Nanobody mutations against a Sphingopyxis TNase-like domain-containing protein

Target sequence: MHVIDGDSLTVRQDDAVLTIRLTGLDAVEYRQDCARAAGGGRWTCGREARTALERLAGGGPLHCDLTAKDAYHRTLATCRTLPFPEGIDLSAEMVRQGWAVATDGAYPVEEAEAQAKRRGIWQGDFVRPADWRATHERPATALTAPRPDE

Starting nanobody, numbered sequentially along the chain: QVQLQESGGGLVQAGGSLRLSCATSTHIDDNYFVAWFRQAPGKEREFVAVLFGSGGSTDYANSVKNRFTISRDNAKNTVYLQMNSLKPEDTAVYYCAAASPRGGTIGRGEVGNWGQGTQVTVSS

In silico complex, binder last:
């Protein structure tokens, strides 16, 4: 298993290698930074979000409900640390800890908690991940090997 | 676009070893993953091994675990498959594939950047 960023991971399942996009959230992008609480400067919230997902996933087996594929053929899924309804829902916990905004009406309680407690990205100002992508993301080259910093 | 070139295939007796290479035309970033698949005559293409991005974690099909080792030499832009204790059932065309993390799925007919393949034949 390999965590890519705060809402994506690559797993092996049987005879396939899958890139999973977790549903219901939009995590800060890997290269994104955020503002700390007033007077605290900026911090690498995107890298910390990836680390948070790595910690939650724990390197063990995940239990995912696969739903669809996106435009890049990534598998859309909800993933848990134990079979549904047990364990930790990774999307819900990433939102609750303040690494992601909730999307599509998912996880409103978790988002409200993160905001109220000023967790993670909610401690200061941040650009919403969709807006950050609109101004920073290069055109997709899914099977091309561009330089890492492009 | 990255071009992939497999090499190192050939004829070997059962119990023998081969090392396959998957060379790329340019440097592959550490977040790309590289996988080996194989296809025997009359069978579907099956997973063999994967080397995930940074950190170098690996996974293997049960049929090859503890006999095959996938590795990477970034200086040479090459991924290797070391195959030991070869068996006749390992006879197949071996393919490497590389994809970025945003490239979706590699597998049976899913999108992937494949090499041309290299034949491995294991005689009894």

All structures and binding outcomes here come from a structure prediction model, not from measurement.

1. N31D changes a CDR1 asparagine that only grazes target H2. The calculation favors the mutant, which becomes the parent, the design that subsequent mutations are made in and compared with. D31 has no lasting target contact, but the pose shifts: binder S57 gains a hydrogen bond to the backbone of target M1, and binder G104 loses one of its links to target T19. The benefit is probably indirect.

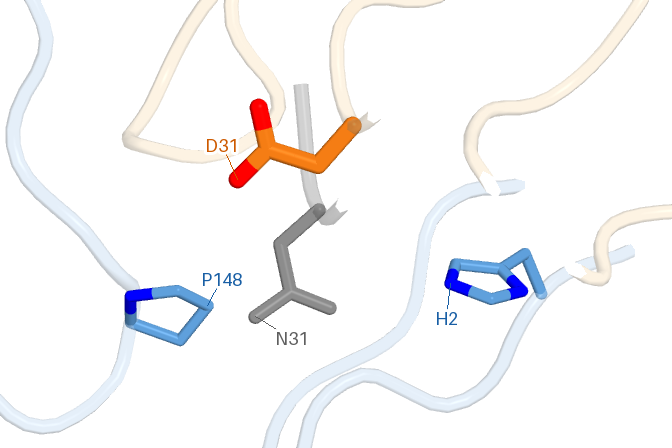
N31D near target H2 and P148, with the old side chain in gray, the new one in orange and target residues in blue. Here and below, any dashes link polar atoms that lie close in one sampled model; the text follows the consensus of the predictions, so the two can differ.

2. P101V replaces a CDR3 proline that rests against target I4 and hydrogen bonds through its backbone to target T19. This mutant is favored and becomes the parent. Valine keeps the T19 bond, though the I4 contact drops out in this model. The contacts do not explain the gain; removing the proline ring may let the loop settle more comfortably.

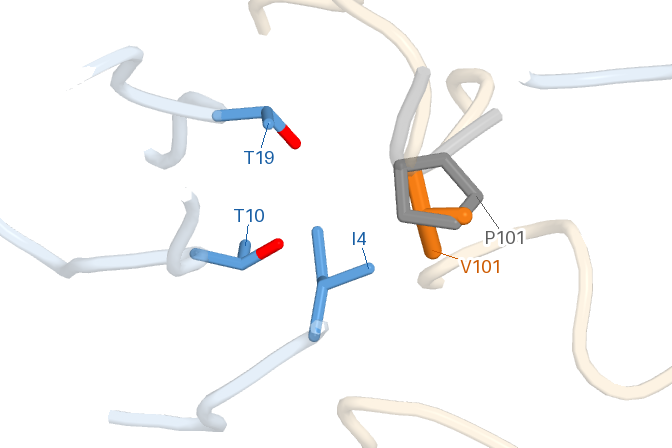
P101V with target I4, T10 and T19.

3. G104Q adds a side chain to a CDR3 glycine whose backbone pairs with that of target T19. The calculation strongly disfavors it. No reliable binding pose emerges, which suggests that the pairing needs the small size or backbone freedom of glycine.

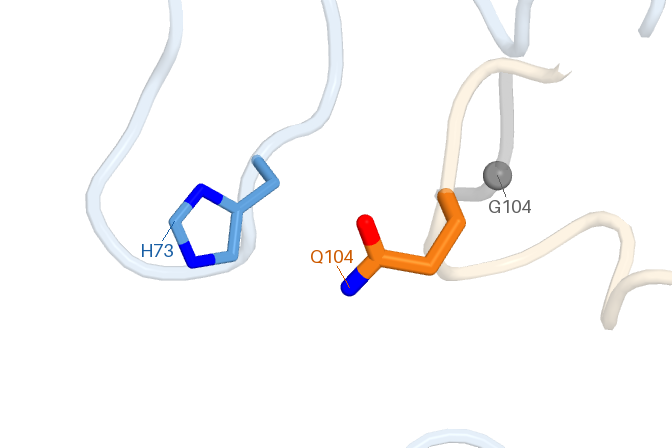
G104Q beside target H73.

4. G56H alters a CDR2 glycine that has no consistent contact with the target. The mutant is disfavored. The histidine finds no partner either, although binder F52 picks up a contact with target V17. Nothing in the contacts accounts for the loss, but glycine may help this loop turn.

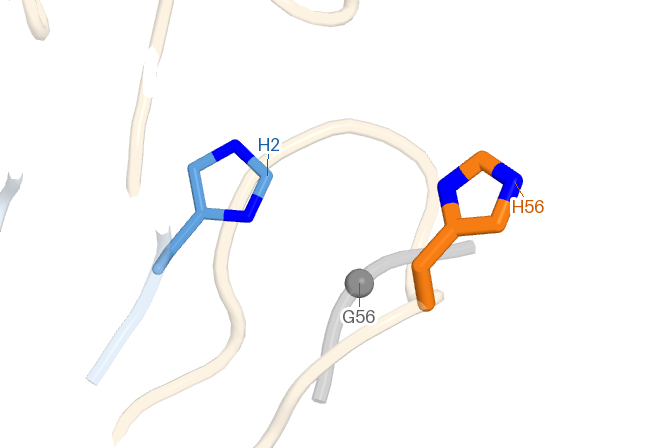
G56H near target H2.

5. G107S changes a CDR3 glycine that brushes target D15 and A16. It is neither favored nor disfavored, so the parent stays. Serine sits against target A16, where there seems to be room for a small side chain but little to gain from it.

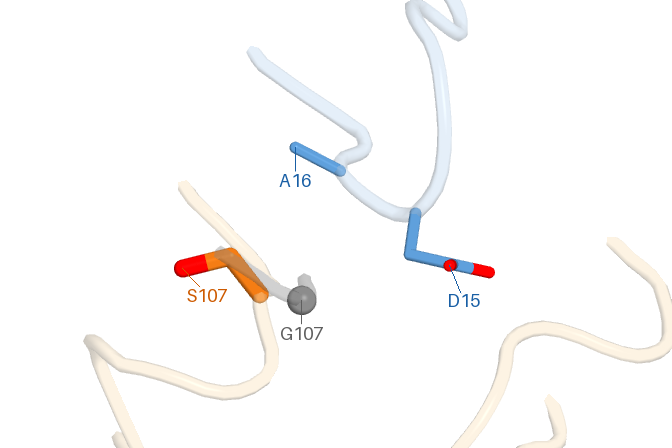
G107S with target D15 and A16.

6. D31L puts leucine in place of the CDR1 aspartate, which in the parent makes only a glancing contact with target T141. This mutant is heavily disfavored, and the model cannot place it on the target with confidence. Since both asparagine and aspartate give a complex, the position may need a polar side chain to support the loop or face solvent.

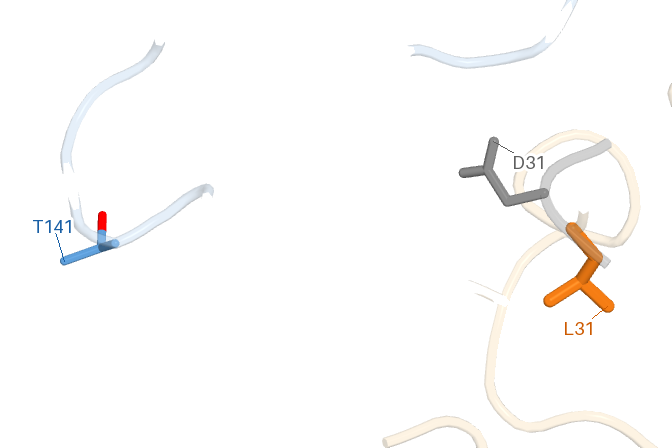
D31L near target T141.

7. F52W enlarges a CDR2 phenylalanine that lies against target M1, H2, T10 and V11. The calculation disfavors it by a wide margin and yields no dependable pose. Tryptophan is still aromatic, so the likely trouble is that its larger ring system does not fit a site that phenylalanine already fills.

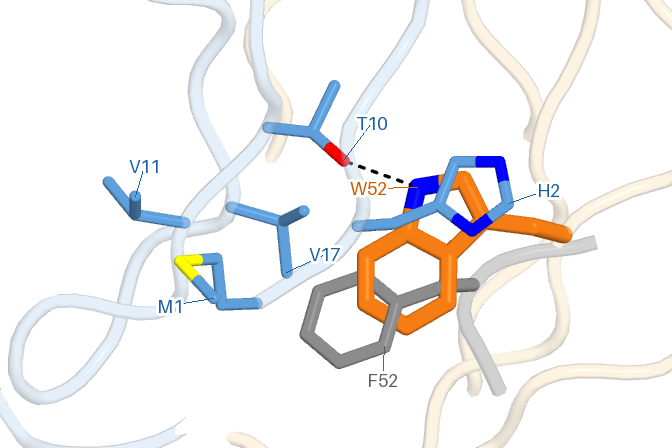
F52W among target M1, H2, T10, V11 and V17.

8. G107L+R108N changes neighboring CDR3 residues: the glycine lightly touches target D15 and A16, and the arginine leans on target A16. The pair is strongly disfavored, with no trustworthy pose. Leucine may crowd a spot that accepts serine, or the long arginine side chain may be missed; this mutant cannot separate the two.

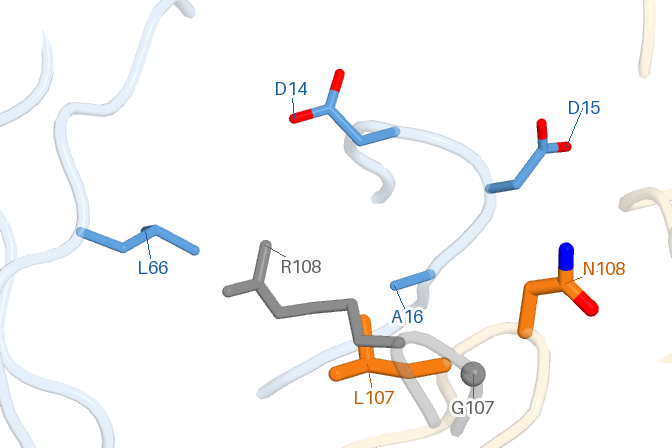
G107L+R108N laid onto the parent's pose, with target D14, D15, A16 and L66.

9. R102S shortens a CDR3 arginine that is in marginal contact with target T19 and R74. The calculation rates the mutant about level with the parent, which is kept. Serine only skims target T19, Y72 and R74, so neither the length nor the charge of the arginine appears to contribute much.

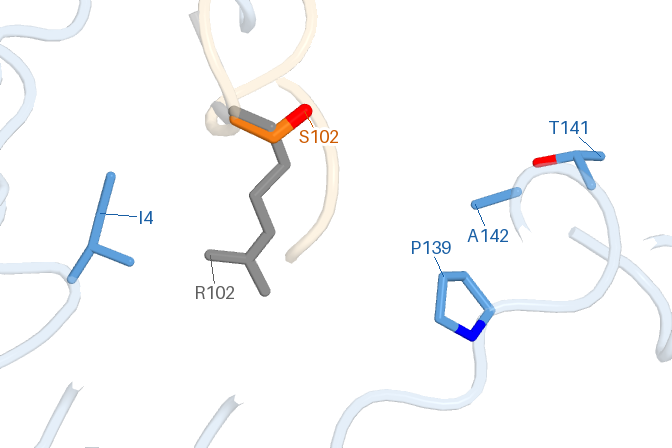
R102S with target I4, P139, T141 and A142.

10. V101P+R108Y restores the CDR3 proline, replacing a valine whose backbone bonds to target T19, and swaps out the arginine that rests on target A16. The combination is disfavored. Proline keeps the T19 bond and regains target I4, tyrosine touches target A16 and hydrogen bonds to the backbone of target Q13, and binder T105 bonds to target K69. These extra contacts bring no net benefit. Undoing the favored P101V could account for the loss, so the effect of tyrosine itself is unclear.

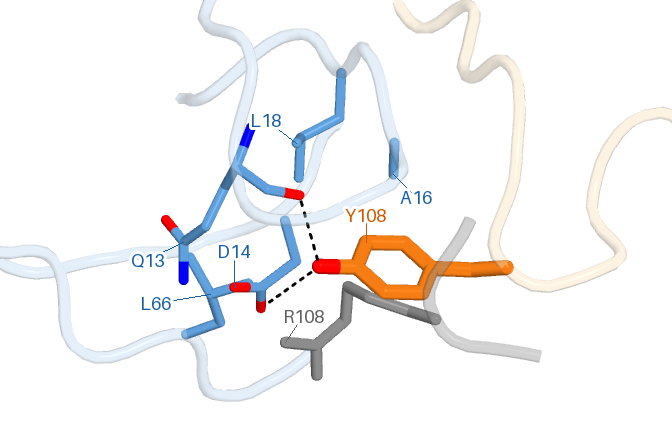
R108Y with target Q13, D14, A16, L18 and L66.

11. G103Q extends a CDR3 glycine that sits at the edge of contact with target T19, H73 and R74. The calculation shows no real preference, and glycine stays. Glutamine lies along target R74, so a side chain fits here, but that contact alone seems to be worth little.

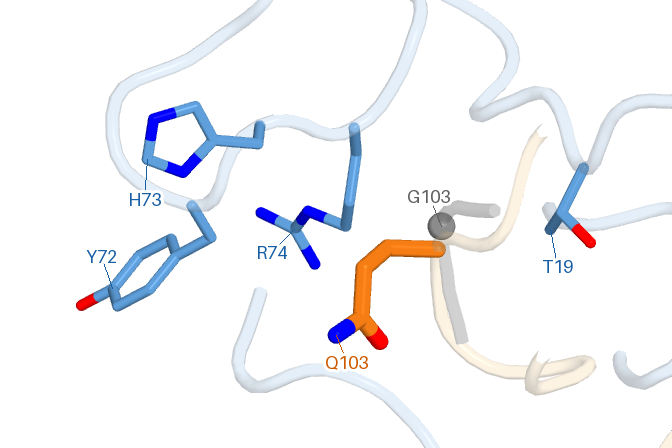
G103Q with target T19, Y72, H73 and R74.

12. F52K+G104L replaces both the CDR2 ring that meets target M1, H2, T10 and V11 and the CDR3 glycine paired with target T19. The mutant is sharply disfavored and has no well-defined pose. Lysine would put a charge where an aromatic ring packed, and leucine adds bulk where glutamine was not tolerated. Either could be enough.

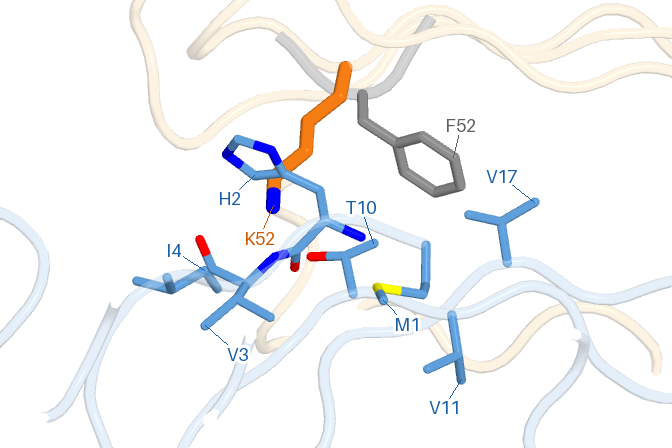
F52K laid onto the parent's pose, with target M1, H2, V3, I4, T10, V11 and V17.

13. G56R returns to the CDR2 glycine that makes no regular target contact. The calculation disfavors it strongly. Arginine does not engage the target, and the pose moves: binder V2 reaches target L143, binder F52 trades target M1 for V17, and binder G104 loses its backbone pairing with target T19. Together with G56H, this suggests that large side chains here disturb the loop and, through it, the wider interface.

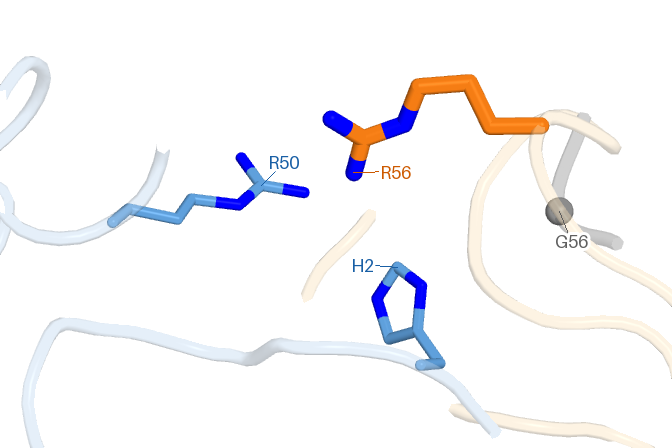
G56R near target H2 and R50.

14. I106Y changes a CDR3 isoleucine that forms a backbone-to-backbone hydrogen bond with target V17. It is heavily disfavored, and no convincing complex is predicted. Although the bond does not use the side chain, a bulky ring may keep the backbones apart, and beta-branched isoleucine is well suited to an extended strand.

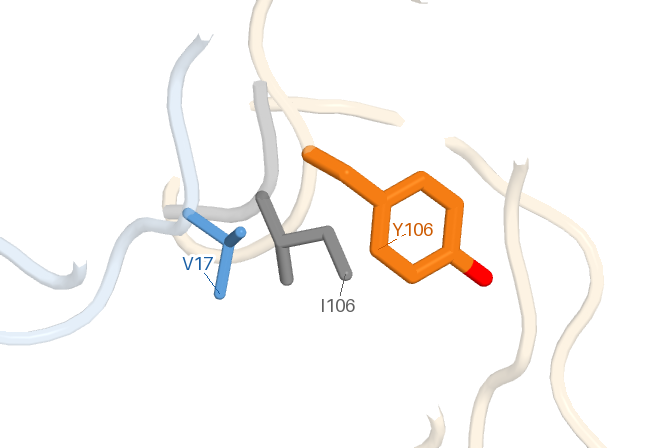
I106Y beside target V17.

15. G103N tries another amide at the CDR3 glycine that skims target T19, H73 and R74. The mutant is favored by the calculation and becomes the parent. Asparagine hydrogen bonds to the backbone of target Y72 and nestles against target H73 and R74. Glutamine made no such bond, so the shorter side chain probably places the amide at the right distance.

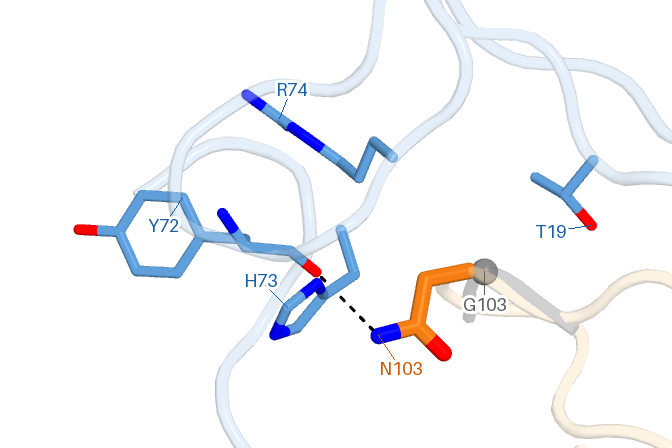
G103N with target T19, Y72, H73 and R74.

16. R102Y replaces the CDR3 arginine, which in this parent touches target P148 and lies near the like-charged target R147. The mutant is neither favored nor disfavored, and arginine is retained. Tyrosine removes the charge and rests on target P146. With serine also neutral, this looks like a permissive position where the apparent repulsion costs little.

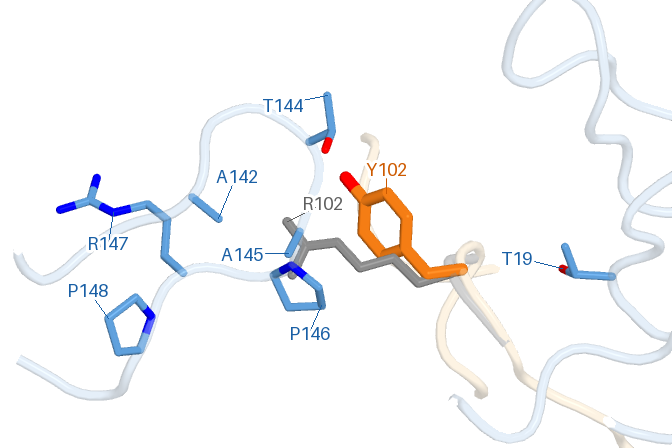
R102Y with target T19, A142 and T144 through P148.

17. G53A+S54G changes a CDR2 glycine with no persistent target contact and the adjacent serine, which grazes target H2. The calculation favors the pair, and both mutations are carried into the parent. The backbone of A53 now hydrogen bonds to target H2, while G54 remains in light contact with it. Moving the glycine along by one position may reshape the turn to allow that bond, but neither mutation can be credited alone.

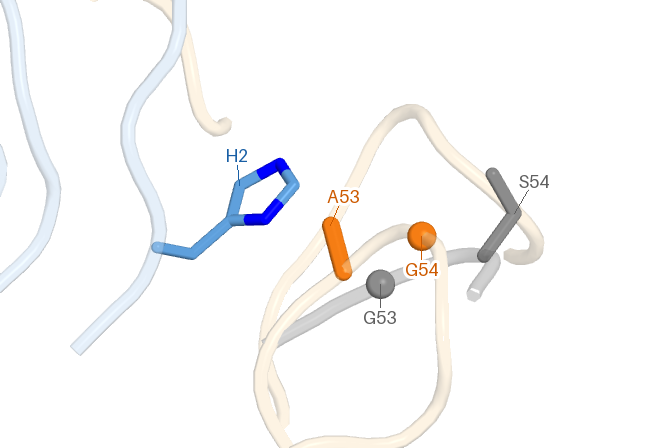
G53A+S54G beside target H2.

18. S57N alters a CDR2 serine that in this parent only brushes target M1. The calculation is essentially indifferent, so serine stays. Asparagine hydrogen bonds to the backbone of target M1, but a bond to a probably mobile chain end may add little.

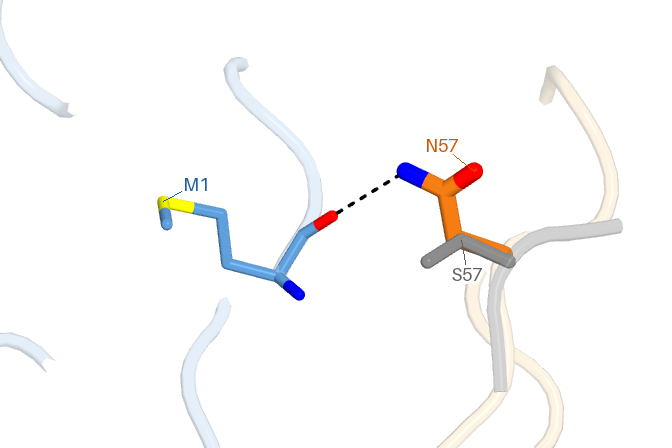
S57N beside target M1.

The best design is the parent from mutant 17, carrying N31D+G53A+S54G+P101V+G103N. The calculation favors it by a large margin over the starting nanobody and predicts its interface with confidence.

Final sequence: QVQLQESGGGLVQAGGSLRLSCATSTHIDDDYFVAWFRQAPGKEREFVAVLFAGGGSTDYANSVKNRFTISRDNAKNTVYLQMNSLKPEDTAVYYCAAASVRNGTIGRGEVGNWGQGTQVTVSS

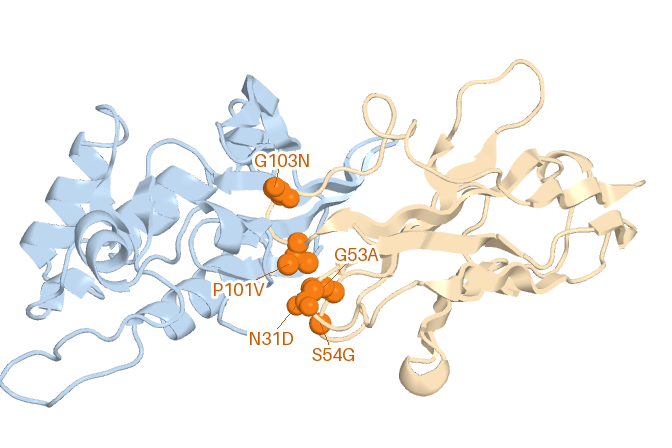
The final complex, with the target in pale blue, the binder in pale orange and the side chains that differ from the start as orange spheres.

The predictions favor a binder whose CDR3 backbone runs along the target strand from V17 to T19, held by hydrogen bonds from binder V101, G104 and I106. They prefer valine to proline at binder 101, glycine at 104 and isoleucine at 106, with a short amide at 103 to reach the backbone of target Y72. In CDR2 they favor phenylalanine at 52, against target M1, H2, T10 and V11, followed by alanine and glycine, with the alanine backbone bonded to target H2.

Other modelled contacts were never tested by mutation. Binder F33, F47 and V50 give hydrophobic cover to target V17, and binder D59 and E110 form salt bridges with target R12 and K69.

The calculation disfavors a larger ring at binder 52 or 106, bulky replacements for glycines 56 and 104, and leucine at 31, where it prefers aspartate. Binder 102 accepts varied side chains, and serine at 107 or asparagine at 57 makes little difference. Added contacts alone do not ensure better predicted binding; changes that preserve the loop shapes and backbone pairing appear the safest.